Scientist: Which surface of the ribonuclease P protein component does this antibody Fv cover?

Target: MQKKYLIKKNSDYRKVYNKGISLSNRYTVIFVYKNNLNLKRLGFSVSKKIGKAVRRNFVRRRMKEICRLNKDWFLNGYDYIFIARKGIDEISYKALKNGMEKLAYRISKHITRET

Starting heavy and light chains: VH: EVQLQQSGPELVQPGASVKISCKTSGYDLEYDGIHWVKQSHGKSLEWIGGINIINGLTSYKQSFKDKATLTVDKSSSTAYMELNSLTSEDSAVYYCATDGSGYWGQGTLVTVSA VL: DILLTQSPAILSVSPGERVSFSCRASQSIDPFVHWFQQRINGSPRLLIEYADELHSGIPSRFSGSGSGTDFTLTINSVESEDIADYYCQQNYGITATFGSGTKLEIK

Here is the predicted structure of the unmutated complex.
Amino acid sequence: MQKKYLIKKNSDYRKVYNKGISLSNRYTVIFVYKNNLNLKRLGFSVSKKIGKAVRRNFVRRRMKEICRLNKDWFLNGYDYIFIARKGIDEISYKALKNGMEKLAYRISKHITRET
Amino acid sequence: EVQLQQSGPELVQPGASVKISCKTSGYDLEYDGIHWVKQSHGKSLEWIGGINIINGLTSYKQSFKDKATLTVDKSSSTAYMELNSLTSEDSAVYYCATDGSGYWGQGTLVTVSA
Amino acid sequence: DILLTQSPAILSVSPGERVSFSCRASQSIDPFVHWFQQRINGSPRLLIEYADELHSGIPSRFSGSGSGTDFTLTINSVESEDIADYYCQQNYGITATFGSGTKLEIK
């Protein structure tokens, strides 16, 4: 995924957490907040609760790849953050993708309806 | 094993307030939402509202906007709902539930007696 | 506000029969419909997620179907433990609503 589509600064992550809306399922949480850019940006949060560094990196790379292949789930002008929940490293790629897609769909529908 | 344990039944007078707790165990509440549901005797389920745990952002059904207040204490993994200015129409079982995960508390009976 | 209309209010069937519960939404919400069971004095129990996905630990005699505005919960062969109220729920956005419920009675 190109760097311009990634949230880089911790302050931008905190802004989305503090002001954004969220939805969750068993294994993931999605946050969204408007940005002042003419592009979509994605962030990924995988805490030490998930496991050791190798497990966390596996989860992070898998979520990034799912989003890289499915950029049309996301609206330009918004920052989205996916947060991993306990057990996410034990489900299949297909199950993770399906769950992320449904959360992205619901939260984007809400934004479109409110604009 | 995930469990949502609600506080015990409440018998209260009209005009009083009540605060119901929902303590989670085996569940990472920090990144989830908790929503609350009312069920009057012999009636269907009615969504009251929900709370985002990270930023405290709440959403309410319009009819509950002035009746219910949702809060959370992250350090104890406990969500709360306060109902104010109670009337007999507030007598019901109240449930807490997780967002998206399908876990429900056992319910808290609130009885408002004249 | 998205309204969910459940029909009929009561279903009365014999053990082993097939039964279907109807839920109609005031607008297209697929697949964001979920089905819950509530036995007497019990909490709601999630059966079906996203219209047709069986929740973990739920018997395979339960299934869901539908799209757009029309959704169905089916019990292929009713058992006595299935005596309960059944609710559909939508969570299309960040708010939720429930249908009025359908009571299942076993003859």

Colleague: The heavy chain covers the target's strands and neighbouring loops, while the light chain lies mainly against a helix rich in lysine and arginine. All structures and binding effects here are computed, not measured. Numbering runs sequentially along each chain, and each mutant is compared with the template, the best design so far.

Scientist: What does light F32->R do?

Colleague: It is predicted to diminish binding sharply. The phenylalanine rests against target K102, Y105 and R106, whereas the mutant has no reliable pose. Arginine probably sacrifices that packing and brings positive charge to an already positive helix.

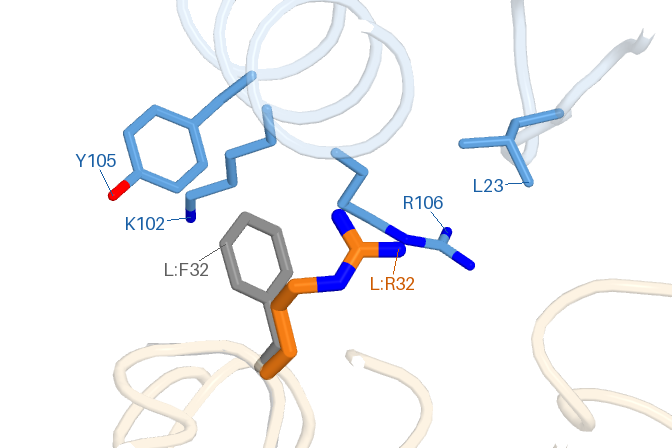
Light F32->R overlaid on the template's pose near target K102, Y105 and R106, with the old side chain gray, the new one orange and target residues blue. Only one of the repeated predictions is pictured each time, with dashes for its possible hydrogen bonds; a bond that most other predictions lack is treated as absent in the text.

Scientist: And heavy Y27->R?

Colleague: This is predicted to boost binding, and it becomes the template. Tyrosine grazes target R85 and arginine only grazes K86, so any benefit may be indirect. Neighbouring heavy D28 gains packing, a salt bridge and a backbone hydrogen bond with R85, although heavy I54 loses target F31.

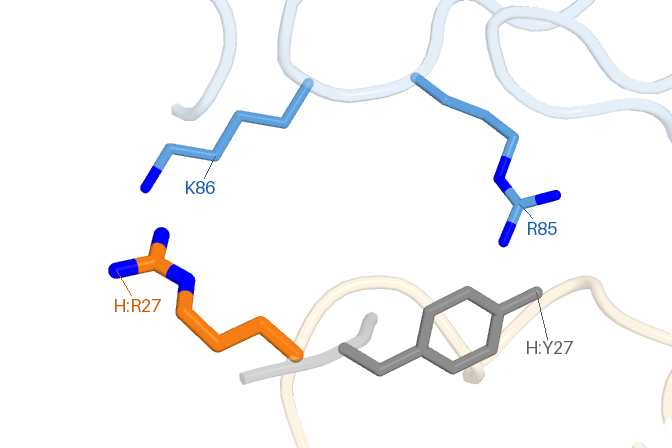
Heavy Y27->R beside target R85 and K86.

Scientist: What about heavy L29->K?

Colleague: Predicted binding is greatly diminished, with no dependable pose. Leucine only brushes target R85, so lost contact explains little. It may support its own loop, or lysine may be repelled by the nearby arginines.

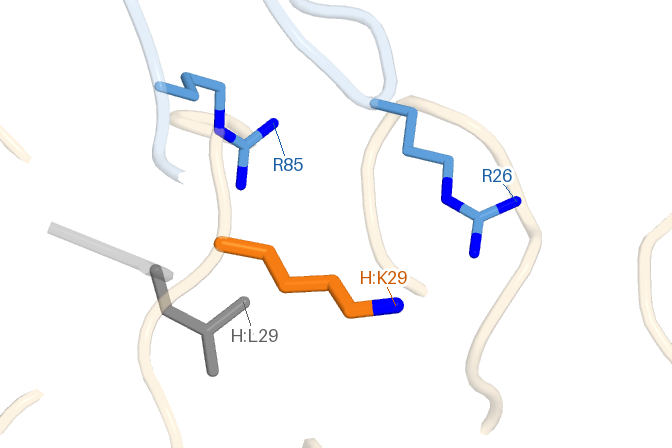
Heavy L29->K overlaid on the template's pose near target R26 and R85.

Scientist: How does heavy N52->Q fare?

Colleague: A boost in binding is predicted, so we carry it forward. Asparagine hydrogen-bonds to target S22. Glutamine keeps that bond, adds bonds to the G20 and S22 backbone, and nestles against I21 and S22, probably thanks to its longer reach. Elsewhere, heavy I54 regains target F31 and heavy R27 meets target R26, while heavy D28 loses its salt bridge and packing with R85.

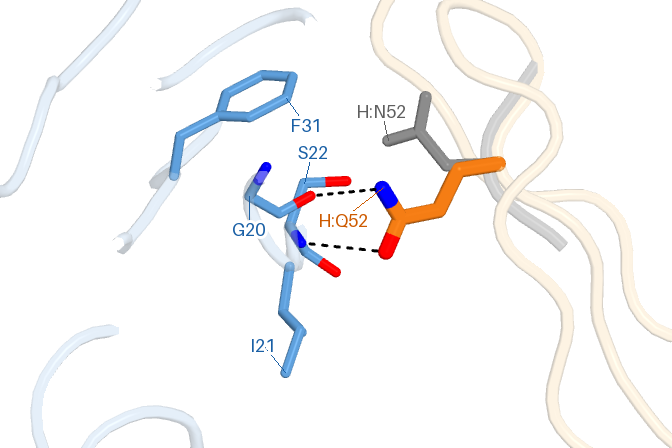
Heavy N52->Q with target G20, I21, S22 and F31.

Scientist: What happens with heavy N55->E?

Colleague: It is predicted to diminish binding severely. Asparagine hydrogen-bonds to the backbone of target Y17 and G20 and lies against N18, but the mutant cannot be placed with confidence. Glutamate is longer and cannot donate hydrogen bonds to backbone carbonyls, which may be the problem.

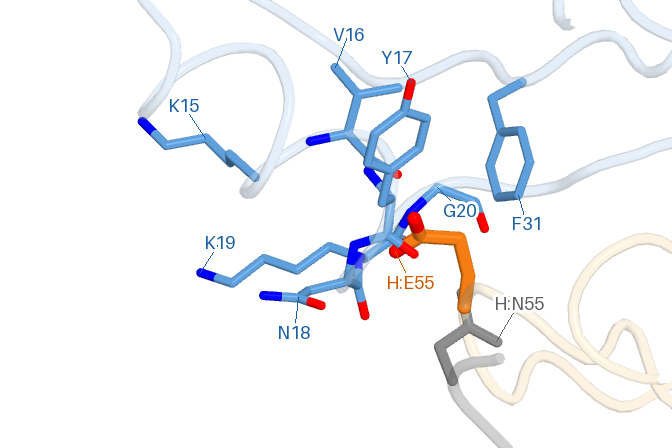
Heavy N55->E overlaid on the template's pose near target Y17, N18 and G20.

Scientist: And heavy L57->E?

Colleague: Expect much diminished binding. Leucine skims target K19 and I21, and glutamate skims K19 and G20 without forming a salt bridge. Heavy R27 also loses target R26, but these small shifts don't explain so large a drop.

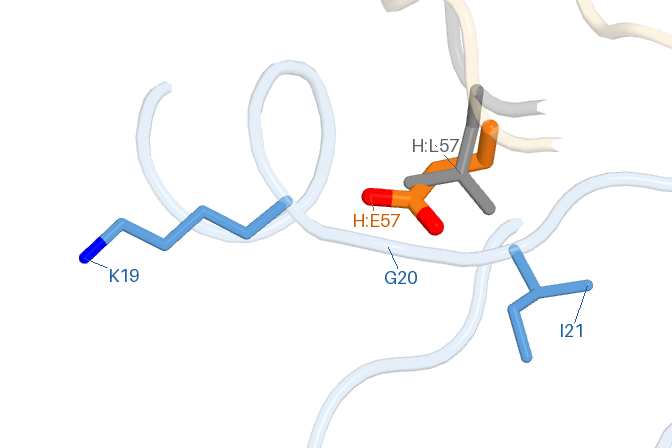
Heavy L57->E near target K19, G20 and I21.

Scientist: What does light Y92->A do?

Colleague: Binding is predicted to stay about level, so the template stands. Tyrosine hydrogen-bonds to target Y105 and lies against Y105, K109 and R113, while alanine keeps only the K109 contact. The ring and hydroxyl appear dispensable.

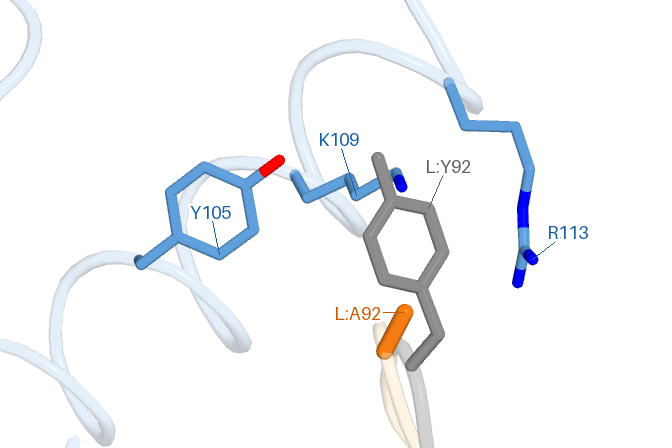
Light Y92->A with target Y105, K109 and R113.

Scientist: What about heavy G100->S + light Y50->F + light Y92->F + light I94->K?

Colleague: Together they are predicted to diminish binding. Heavy S100 meets target N25, where glycine grazed S24. Light F50 keeps target K102, while light F92 loses the hydrogen bond to Y105 and the contact with R113. Light K94 trades target L23 for R113, and light G93 moves its backbone bond from R106 to H110. Replacing a hydrophobic contact with a lysine near arginine could be costly, but no change is isolated.

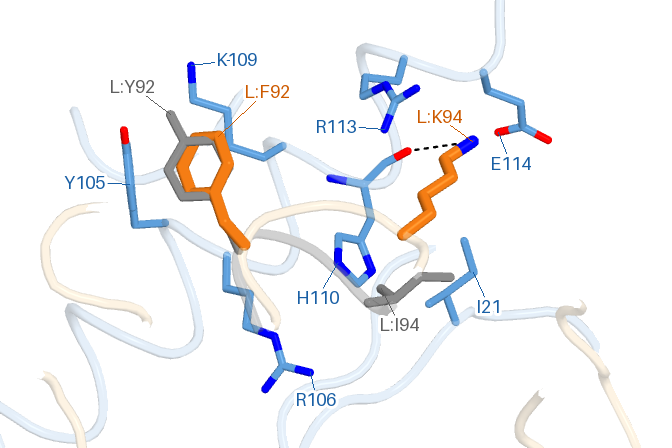
Light Y92->F + I94->K near target Y105, K109, H110 and R113.

Scientist: How does heavy N55->Y fare?

Colleague: It is predicted to diminish binding steeply, again leaving no trustworthy pose. Since both glutamate and tyrosine fare badly, I infer that the target backbone at Y17 and G20 suits asparagine's compact amide.

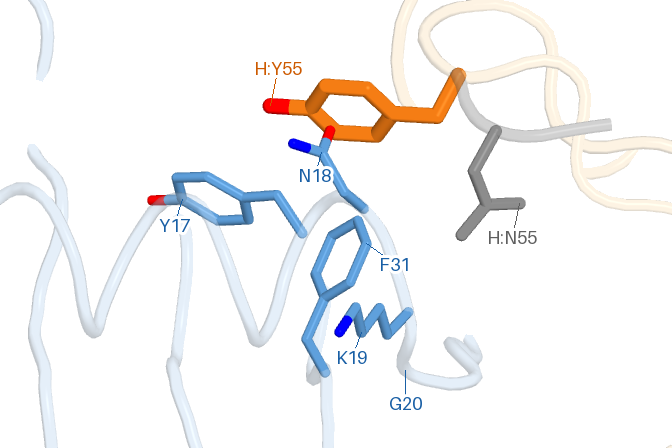
Heavy N55->Y near target Y17, N18 and G20.

Scientist: And heavy Y31->F?

Colleague: Predicted binding hardly moves, and we keep the tyrosine. Either ring sits against target V29, F31 and I83, a hydrophobic patch that seems not to need the hydroxyl. Heavy D28 gains a hydrogen bond to the target K86 backbone, without evident benefit.

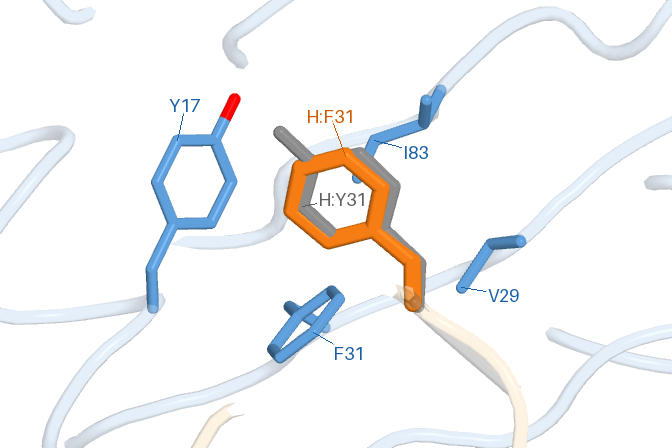
Heavy Y31->F with target V29, F31 and I83.

Scientist: What happens with heavy I54->F?

Colleague: That change is predicted to boost binding and joins the template. Isoleucine touches target F31, whereas phenylalanine settles against Y17. The larger, flat side chain plausibly makes a better partner for that aromatic ring.

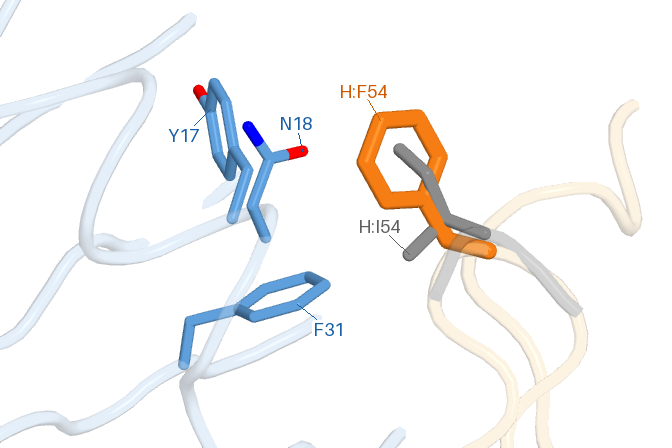
Heavy I54->F with target Y17, N18 and F31.

Scientist: What about heavy G33->S?

Colleague: It is predicted to leave binding essentially unchanged, so glycine stays. A glancing contact shifts from target S24 to S22, and heavy D99 gains a salt bridge with target R106. Serine seems to fit without adding much.

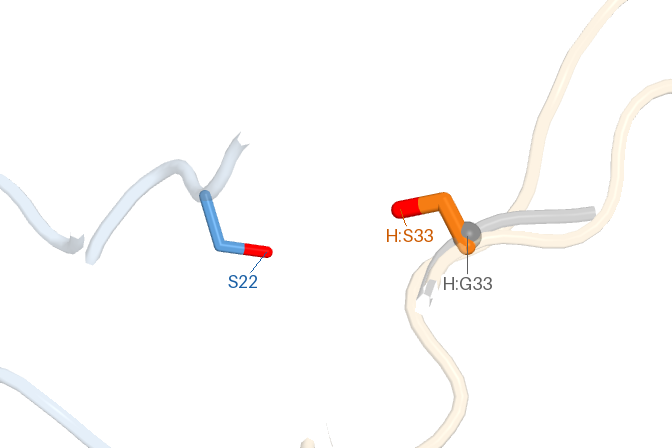
Heavy G33->S beside target S22.

Scientist: And heavy D32->F?

Colleague: Binding is predicted to diminish heavily. Aspartate hydrogen-bonds to target S24 and pairs with R85, while phenylalanine merely leans on R85. Heavy D28 also loses its bonds to target K49 and R85. Heavy D99 gains the R106 salt bridge, but that apparently cannot replace this polar network.

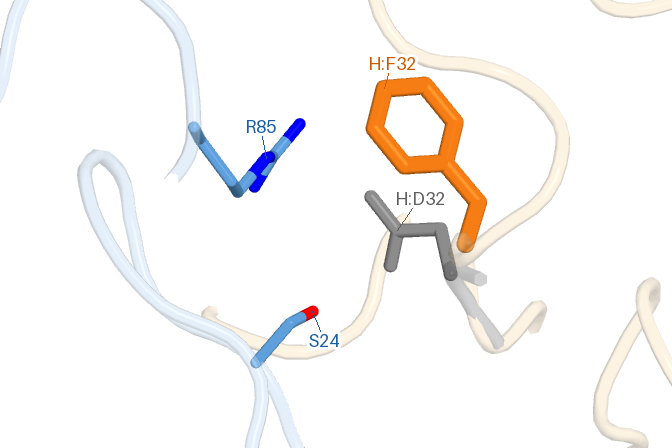
Heavy D32->F with target S24 and R85.

Scientist: How does heavy G33->D + heavy Y103->H + light Y92->I + light G93->I fare?

Colleague: The combination is predicted to diminish binding. Heavy D33 only brushes target S22 and L23, and heavy 103 makes no lasting contact either way. Light I92 touches target Y105 but loses the hydrogen bond and K109, while light I93 exchanges a backbone bond to R106 for packing against K109 and R113. Heavy F54 adds target F31, and heavy D99 gains R106 but loses its bond to the S24 backbone. The drop can't be assigned to one change.

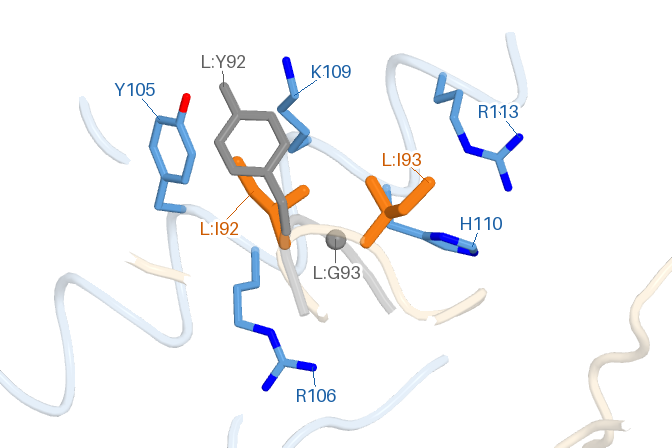
Light Y92->I + G93->I near target Y105, R106, K109 and R113.

Scientist: What about heavy R27->Y + light Y92->L + light G93->L + light T95->E?

Colleague: This set is predicted to boost binding, making it the template. Restoring heavy Y27 removes a positive charge near target R26 and provides packing against K86 and a hydrogen bond to its backbone. Light L92 keeps target Y105 and K109 without the hydrogen bond, and light L93 gives up the R106 backbone bond for contact with R113. Light 95 has no steady contact before or after, though glutamate may complement the positive surface. No single change can take the credit.

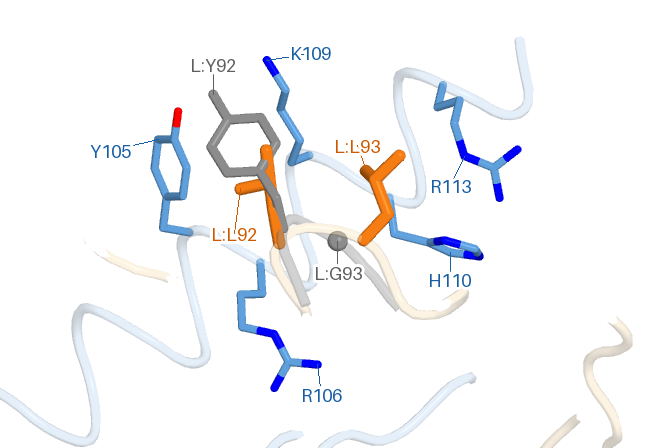
Light Y92->L + G93->L near target Y105, R106, K109 and R113.

Scientist: Which design is best overall?

Colleague: That last mutant, with predicted binding far above the start and a confidently modelled interface. It carries heavy N52->Q + I54->F and light Y92->L + G93->L + T95->E.

Its sequences are: VH: EVQLQQSGPELVQPGASVKISCKTSGYDLEYDGIHWVKQSHGKSLEWIGGIQIFNGLTSYKQSFKDKATLTVDKSSSTAYMELNSLTSEDSAVYYCATDGSGYWGQGTLVTVSA VL: DILLTQSPAILSVSPGERVSFSCRASQSIDPFVHWFQQRINGSPRLLIEYADELHSGIPSRFSGSGSGTDFTLTINSVESEDIADYYCQQNLLIEATFGSGTKLEIK

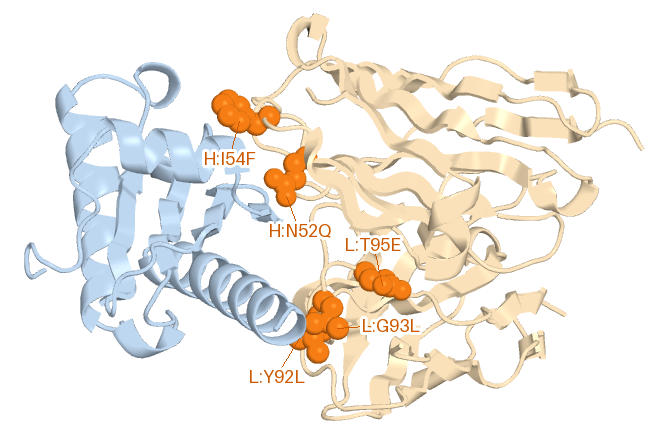
The final complex, with the target pale blue, the binder pale orange and side chains that differ from the start as orange spheres.

Scientist: So what does this target want from a binder?

Colleague: The predictions favor amides at heavy 52 and 55 that hydrogen-bond to the target between Y17 and S22, with glutamine at the first and asparagine at the second. They favor aspartate at heavy 32 for target S24 and R85, alongside heavy D28 and E30 pairing with K49 and heavy D99 bonding to S24. Aromatic rings suit heavy 31 on the hydrophobic strand patch, heavy 54 against target Y17, and light 32 against the helix. Light 92 is more forgiving, and leucines at light 92 and 93 are supported only as part of a combination.

Avoid positive charge at light 32 or heavy 29, glutamate or tyrosine at heavy 55, glutamate at heavy 57, and phenylalanine at heavy 32. Even on this positive surface, the predictions favor acids with a specific partner over simply adding negative charge.